# Designing a minibinder against a Gemmatimonadaceae ferredoxin

The target was the ferredoxin subunit of a non-heme iron oxygenase from Gemmatimonadaceae.

Target sequence: MSVPDGFVRAAALREIDAGLPLGVVMTDGRRVCLVRDGDTVHAVDDRCPHRDFAISGGDLVEPCVLECPWHGARFDVRTGAVLSGPSTDDLGTYPVQVADGDVFVGPRRT

Starting binder: PVWIFRFRFVDDGGDDDDAEEYEIEIPPEDGDDDEALRTIDNYIDYLQNIYRKRGLRLIYRIRRRQ

Folding the sequences together gives this model.
């Protein structure tokens, strides 16, 4: 299932510091949270599954584990998986391509 | 504690470094972080609605300051 035309520019790679999530609303209206992992970037929904607020305001308690600022649910940003806390739903994830210092985000994974 | 919402509107394909950066401080009323975070989320939606058709990306950071 190839979608070469479904990627949209989200941010320059240099905008994303390790340990600091970056929120982006892309030109197509999708709202994502970007987390840098070395030379790769992970993209997840920037909305908590059950509440209307940005999870990019949370803390990276480990390099790829994001703790939601609301009630401390923890998510693995590589897979979207809920790891602990009160949340029962995983985060949506997005394929990412890094090219020429830019981060591109593809269609949301189902 | 105070929540800081910092954001920029950047041209799709332009140099992000030239964009003006804005900052809003949102203190939680009576220590209610949920209200502050909800206010920030509503503001993101508001900004998105204003600037979506102009071909701009909204880039933002949210952090809690002690």
């Amino acid at each position: 299932m190839s979608v070469p035309d479904g990627f949209v520019r989200a941010a320059a790679l240099r905008e994303i510091d390790a340990g600091l999530p970056l929120g982006v609303v892309m030109t197509d209206g999708r709202r994502v949270c970007l987390v840098r992992d070395g030379d790769t970037v992970h993209a997840v929904d920037d909305r908590c599954p059950h509440r209307d607020f940005a999870i990019s305001g949370g803390d990276l308690v480990e390099p790829c584990v994001l703790e939601c600022p609301w009630h401390g649910a923890r998510f693995d940003v590589r897979t979207g998986a809920v790891l602990s806390g009160p949340s029962t739903d995983d985060l949506g994830t997005y394929p990412v391509q890094v090219a020429d210092g830019d981060v591109f985000v593809g269609p949301r994974r189902t | 504690p105070v929540w800081i919402f910092r954001f920029r509107f950047v041209d799709d394909g332009g140099d992000d470094d030239d964009a003006e950066e804005y900052e809003i401080e949102i203190p939680p009323e009576d220590g209610d972080d949920d209200e502050a975070l909800r206010t920030i989320d509503n503001y993101i939606d508001y900004l998105q609605n204003i600037y979506r058709k102009r071909g701009l990306r909204l880039i933002y950071r949210i952090r809690r300051r002690q």

Nothing was measured in a lab, so every structure and outcome here is a computational prediction.

## The third strand and the helix

The first mutant, Y51A/I59L, ranked better than the starting design and became the baseline. On the binder's third strand, Ile59 had touched only the target's Leu22, whereas Leu59 also reached Glu15 and Val24. Leucine branches farther from the backbone, which may have suited this largely hydrophobic patch. Helix position 51 had no consistent target contact before or after, though a contribution from Y51A could not be excluded.

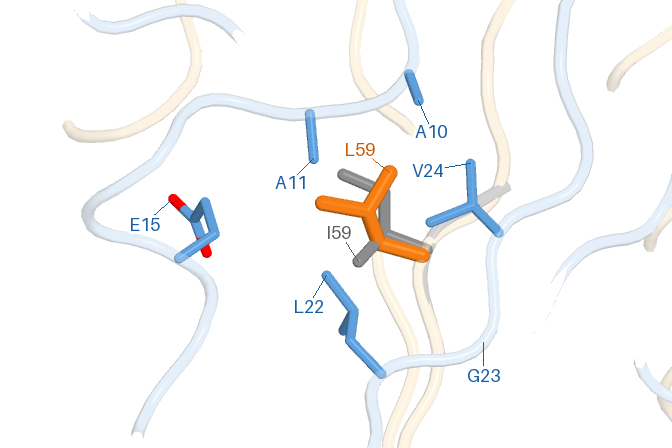
I59L beside the target's Glu15, Leu22 and Val24, with the old side chain in gray, the new one in orange and target residues in blue. Here and below, any dashes link polar atoms that lie close in one sampled model; the discussion ignores those that don't recur across predictions.

L58W/Y60T/R63H ranked far worse and was dropped. Binder positions 58 and 60 kept their backbone hydrogen bonds to the target's Val25 and Gly23. However, Thr60 lost the tyrosine's packing against Gly23 and Val24 and its hydrogen bonds to the target's Arg31 and Asp46, while His63 only grazed the target's Leu20. Losing the tyrosine's reach was a plausible cause, although the bulky Trp58 may also have mattered.

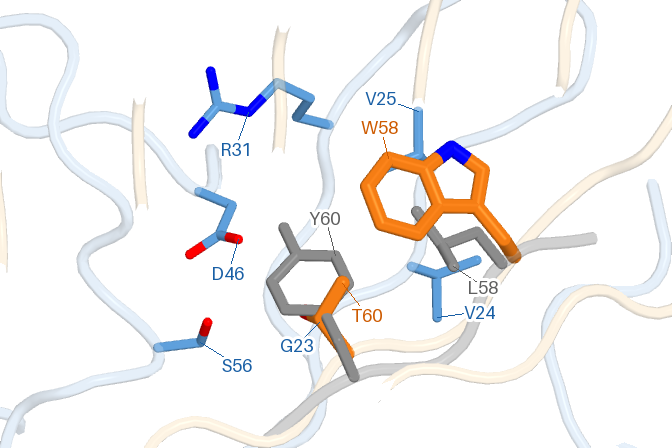
Y60T and L58W near the target's Gly23, Val24, Val25, Arg31 and Asp46.

R8K/D41N/L56A was predicted to boost binding, and all three mutations joined the baseline. On the binder's helix, Asp41 had formed a salt bridge with the target's Arg31. Neutral Asn41 instead hydrogen-bonded to the backbone of the target's Asp52 and rested against Phe53; unlike a carboxylate, an amide can donate hydrogen bonds as well as accept them. Lys8 preserved a salt bridge to the target's Glu15, the binder's Arg61 gained another, and position 56 stayed peripheral. No single mutation could be credited.

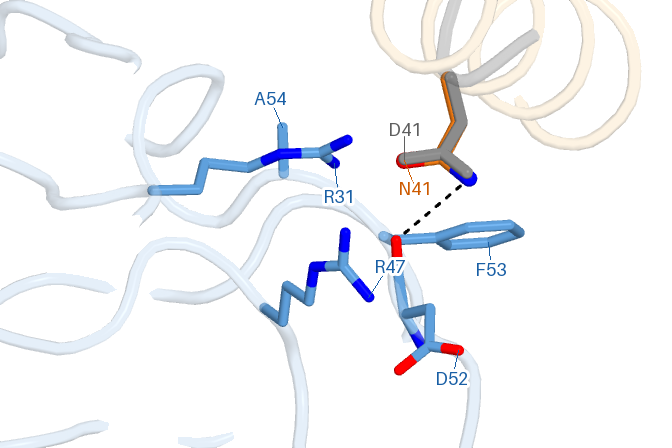
D41N among the target's Arg31, Arg47, Asp52 and Phe53.

## Charged residues around the rim

D17A/R38A/R57A left the ranking about the same, so the baseline stood. Ala17 gave up a loop salt bridge to the target's Arg14. The binder's Arg38 and Arg57 had both supplied packing, but beside like charges, the target's Arg51 and Arg9 respectively. Relief from repulsion may have offset the lost contacts.

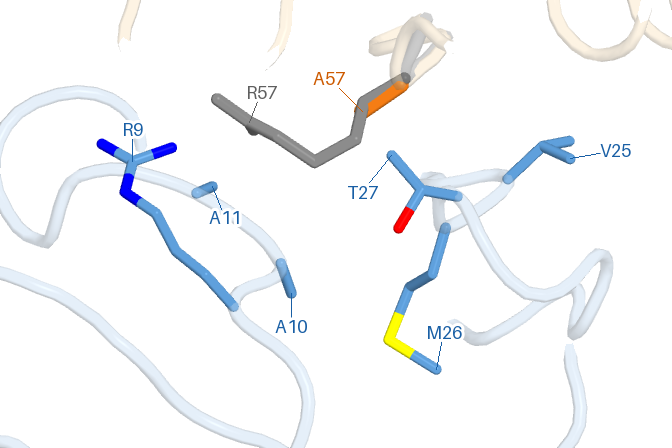
R57A near the target's Arg9, Ala10 and Met26.

R38A/R57A, with Asp17 left in place, also ranked level with the baseline. Ala38 still lay against the target's Phe53, while Ala57 lost the arginine's packing and its hydrogen bond to the backbone of the target's Ala10. Comparison with the previous mutant suggested that Asp17's salt bridge was worth little, as is common for ion pairs exposed to water.

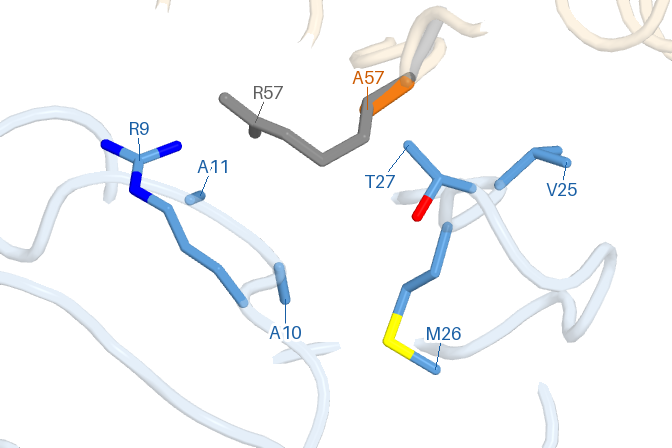
R57A with the target's Ala10, Val25, Met26 and Thr27.

G14Q/R57A made no appreciable difference to predicted binding. In the binder's loop, Gly14 had only brushed the target's Arg9, and Gln14 found no lasting partner. Ala57 again shed most of the arginine's contacts, suggesting that a side chain can touch several residues and still contribute little overall.

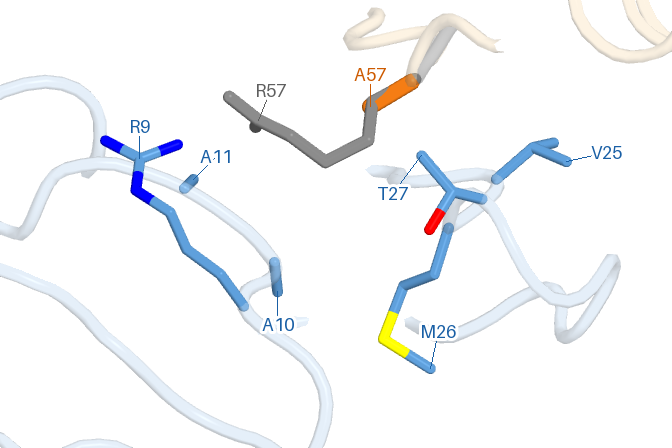
R57A alongside the target's Arg9, Val25 and Thr27.

## The target's Leu22 to Val25 stretch

D34E/L59D was a poorer predicted binder than the baseline. Glu34 exchanged a hydrogen bond to the target's Trp70 for a salt bridge with Arg51 and contact with Phe53. Meanwhile, Asp59 lost the leucine's close fit against the target's Glu15, Leu22 and Val24. That seemed the likelier problem, since it placed a carboxylate by hydrophobic side chains and another acid.

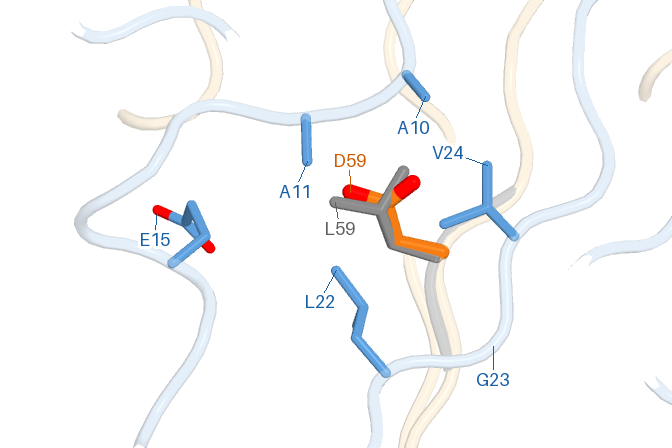
L59D facing the target's Glu15, Leu22 and Val24.

I44Q/L59M/R61Y ranked worse. Gln44 lost the isoleucine's packing against the target's Arg31, and Met59, though hydrophobic, lay against the target's Ala11 and Glu15 while leaving Leu22 and Val24. Tyr61 spread over the target's Leu20, Pro21 and Leu22 but could not keep the salt bridge to Glu15. Any of these losses could have outweighed the added aromatic contact.

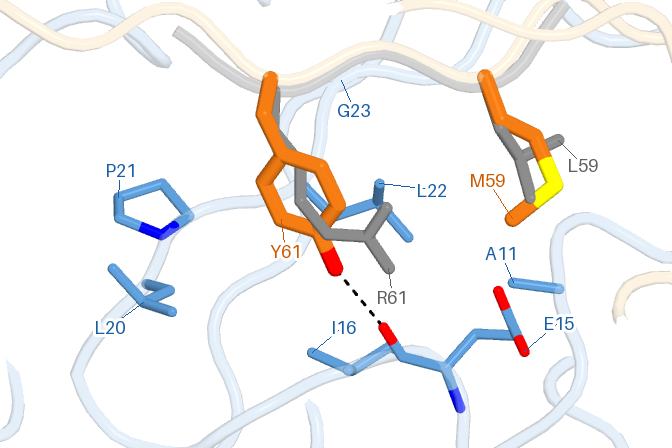
L59M and R61Y near the target's Ala11, Glu15, Leu20, Pro21 and Leu22.

I44Q/L59S was predicted to diminish binding. Both positions traded packing for a hydrogen bond, Gln44 to the target's Arg31 and Ser59 to its Glu15, and the binder's Asp45 lost its salt bridge. Polar groups must give up water to pair, so such trades often gain little. Every replacement of Leu59 fitted a preference for covering the target's Leu22 and Val24, although none was made alone.

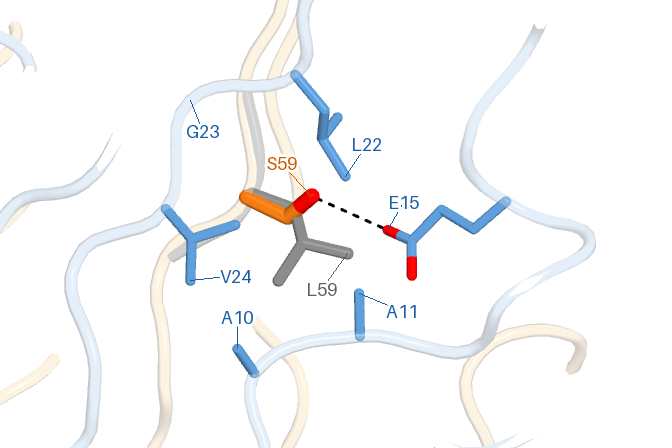
L59S next to the target's Glu15, Leu22 and Val24.

Q48K/L58A/Y60P ranked far worse, and the binder could not be placed on the target with confidence, leaving only the old contacts to interpret. Leu58 and Tyr60 had paired through their backbones with the target's Val25 and Gly23. Proline lacks an amide hydrogen and fits strands poorly, so it probably disrupted that pairing. Ala58 also removed hydrophobic bulk, and Lys48 put a positive charge where glutamine had bonded to the target's Arg31.

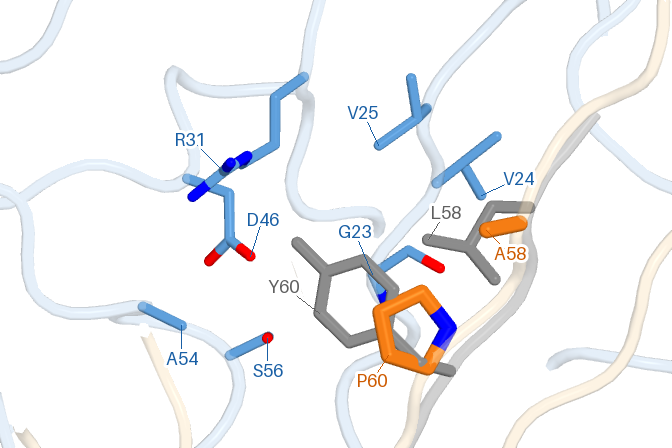
Y60P and L58A laid onto the baseline's pose, near the target's Gly23, Val24, Val25 and Asp46.

## The third strand and its flanks

With W3N/R52S, predicted binding was essentially unchanged. Trp3, on the binder's first strand, had only skimmed the target's Gly57 and Pro69, and Asn3 made no persistent contact. Position 52 engaged the target as neither arginine nor serine, so there was apparently little to lose. A few contacts appeared elsewhere without lifting the ranking.

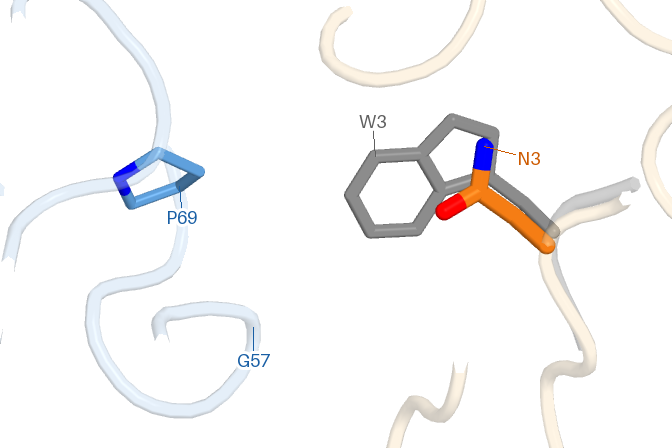
W3N near the target's Gly57 and Pro69.

G14Q/Q48A/R57L ranked on a par with the baseline. Ala48 still touched the target's Val25 but lost the glutamine's hydrogen bonds to Gly29 and Arg31, which suggested they were dispensable. Leu57 settled against the target's Ala10, Met26 and Thr27, giving up both a hydrogen bond and the like-charge encounter with Arg9. Gln14 again had no regular partner.

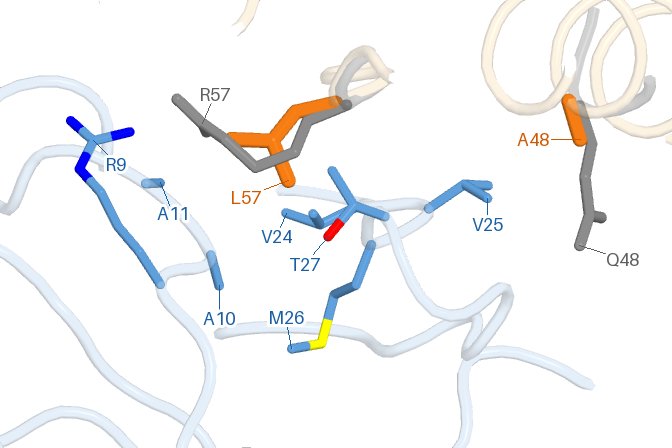
R57L and Q48A with the target's Ala10, Val25, Met26 and Thr27.

L58T/I62L was a far poorer predicted binder. The contacts did not explain so large a drop: Thr58 kept its backbone pairing and packing with the target's Val25, and Leu62 still met the target's Gly57. Nearby, the binder's Arg57 and Leu59 lost their packing against the target's Met26 and Val24. The strand may have been sensitive to side-chain shape at either mutated position.

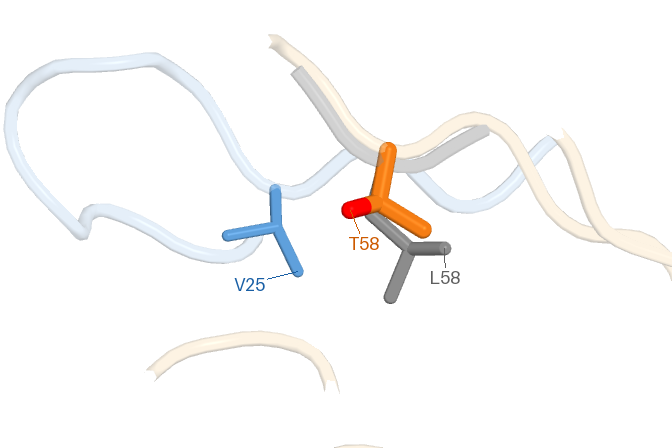
L58T beside the target's Val25.

D34N/A56P/R57H ranked worse. Asn34 stayed against the target's Trp70 but lost its hydrogen bond, while His57 retained contact with the target's Ala10 and Met26. Since position 57 had tolerated alanine and leucine, suspicion fell more on that lost bond or on Pro56, which could have constrained the loop leading into the third strand.

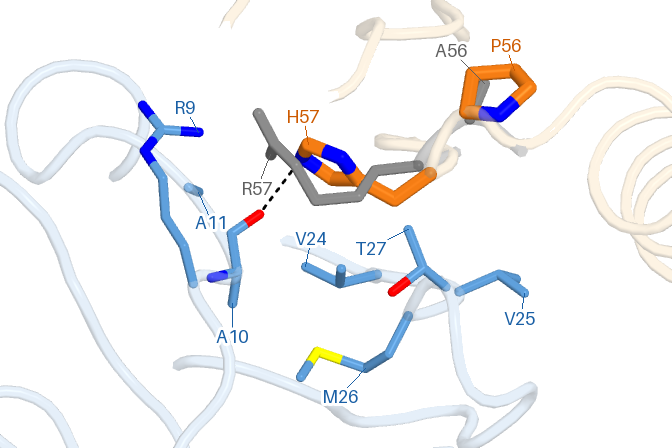
R57H and A56P near the target's Ala10, Met26 and Thr27.

L37W/R57W was predicted to diminish binding sharply. Leu37 had rested on the target's Pro69, and Trp37 added Phe53, Ala54 and Gly57, while the binder's Arg38 lost its hold on Phe53. Trp57 covered the target's Arg9, Ala10, Met26 and Thr27. These broader contacts offered no clear explanation, though one or both indoles may have been too bulky to sit comfortably.

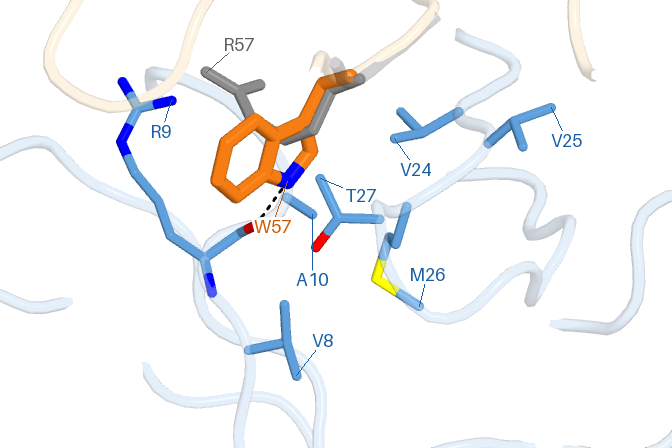
R57W against the target's Arg9, Ala10, Met26 and Thr27.

## The helix face and neighboring contacts

D16P/N41D/Q48A ranked about even with the baseline. Pro16 lost the aspartate's salt bridge to the target's Arg9 and hydrogen bond to Ala12, and Ala48 again kept only its contact with the target's Val25. The restored Asp41 formed salt bridges with the target's Arg31 and Arg47. Either residue therefore seemed workable at position 41, a reason not to credit the earlier gain to D41N alone.

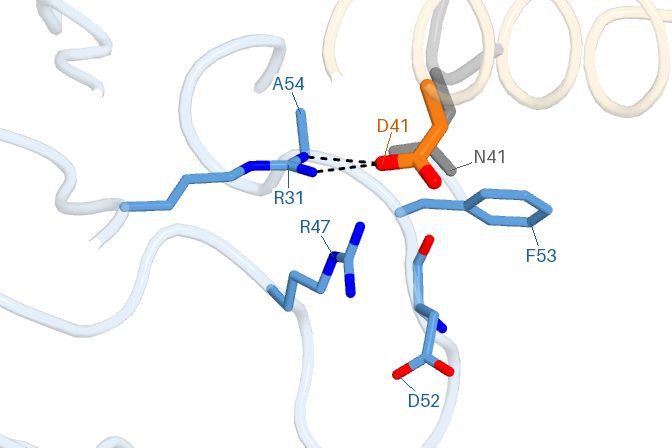
N41D among the target's Arg31, Arg47, Asp52 and Phe53.

D45T/A56S was neither a better nor a poorer predicted binder. Thr45 gave up the helix's salt bridge to the target's Arg31 and found no substitute, while Ser56 remained at the fringe of the target's Val25 and Thr27. Here was another ion pair that appeared to be optional.

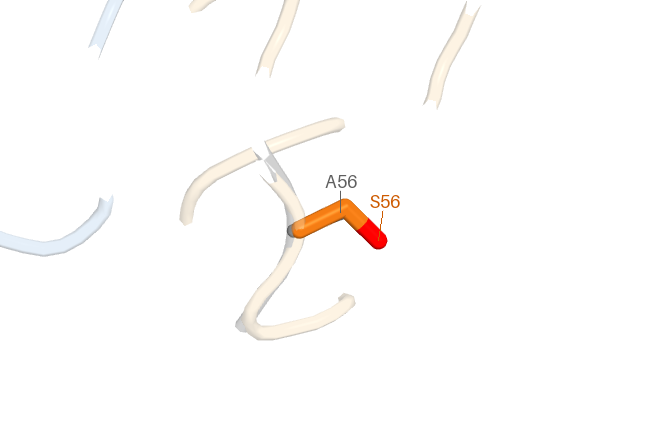
A56S, with no target residue close enough to be drawn.

K8R/G55S/Y60D ranked far worse and yielded no reliable bound arrangement. Arg8 had been compatible with docking in earlier designs, making it an unlikely cause. Asp60 removed the aromatic ring and introduced a negative charge where tyrosine had bonded to the target's Asp46. That was the likeliest explanation, although replacing Gly55 could also have strained the binder's loop.

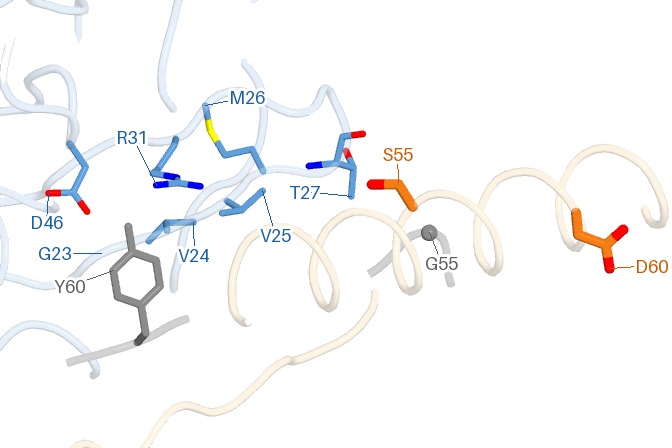
Y60D and G55S laid onto the baseline's pose, near the target's Gly23, Val24, Thr27 and Asp46.

L37Y/Q48S had little effect on the ranking and was not kept. Tyr37 extended the leucine's contact with the target's Pro69 to Phe53 and Trp70, and hydrogen-bonded to Pro69's backbone. Ser48 lost the glutamine's hydrogen bonds but stayed against the target's Val25. Position 37 evidently had room for a tyrosine, with no net predicted benefit in this combination.

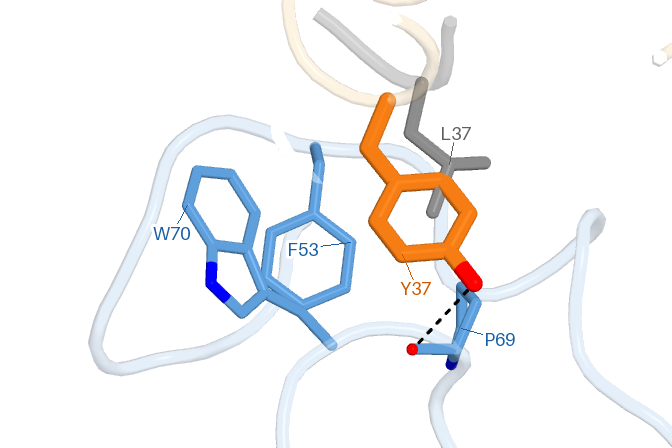
L37Y beside the target's Phe53, Pro69 and Trp70.

## The interface as a whole

The best design overall combined Y51A/I59L with R8K/D41N/L56A and ranked better than the starting binder, with a confidently predicted interface.

Final binder: PVWIFRFKFVDDGGDDDDAEEYEIEIPPEDGDDDEALRTINNYIDYLQNIARKRGARLLYRIRRRQ

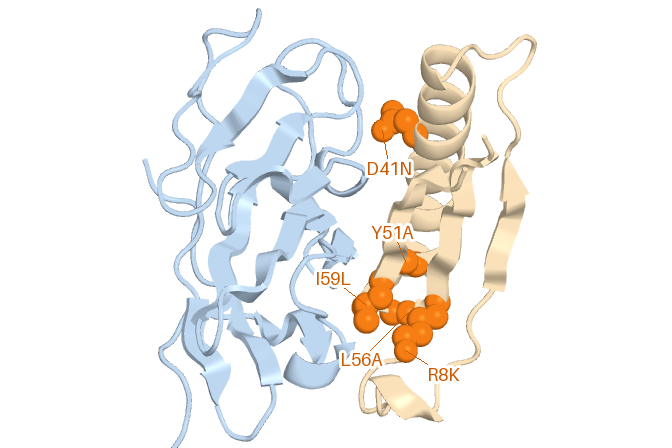
The whole final complex, with the target in pale blue, the binder in pale orange and side chains that differ from the start as orange spheres.

The predictions favored a binder strand paired with the target's Gly23 and Val25, but backbone pairing alone was not enough. The preferred side chains were Leu58 against the target's Val25, Leu59 over its Leu22 and Val24, and Tyr60 lying across Gly23 and Val24 while bonding to Asp46. Around that core, the best design kept Ile44 and Ile62 for packing, basic residues at 8 and 61 facing the target's Glu15, and Asp34 bonded to its Trp70. Because mutations came in groups, these assignments remained inferences.

The predictions were more permissive at binder positions 16, 17, 38, 45 and 48, and accepted asparagine or aspartate at 41, leucine or tyrosine at 37, and arginine, alanine or leucine at 57. They disfavored mutants that replaced Leu58 or Tyr60, put a polar residue or methionine at 59, placed proline at 56, or carried tryptophan at both 37 and 57. Overall, they favored preserving the strand's close fit over adding salt bridges or bulk around it.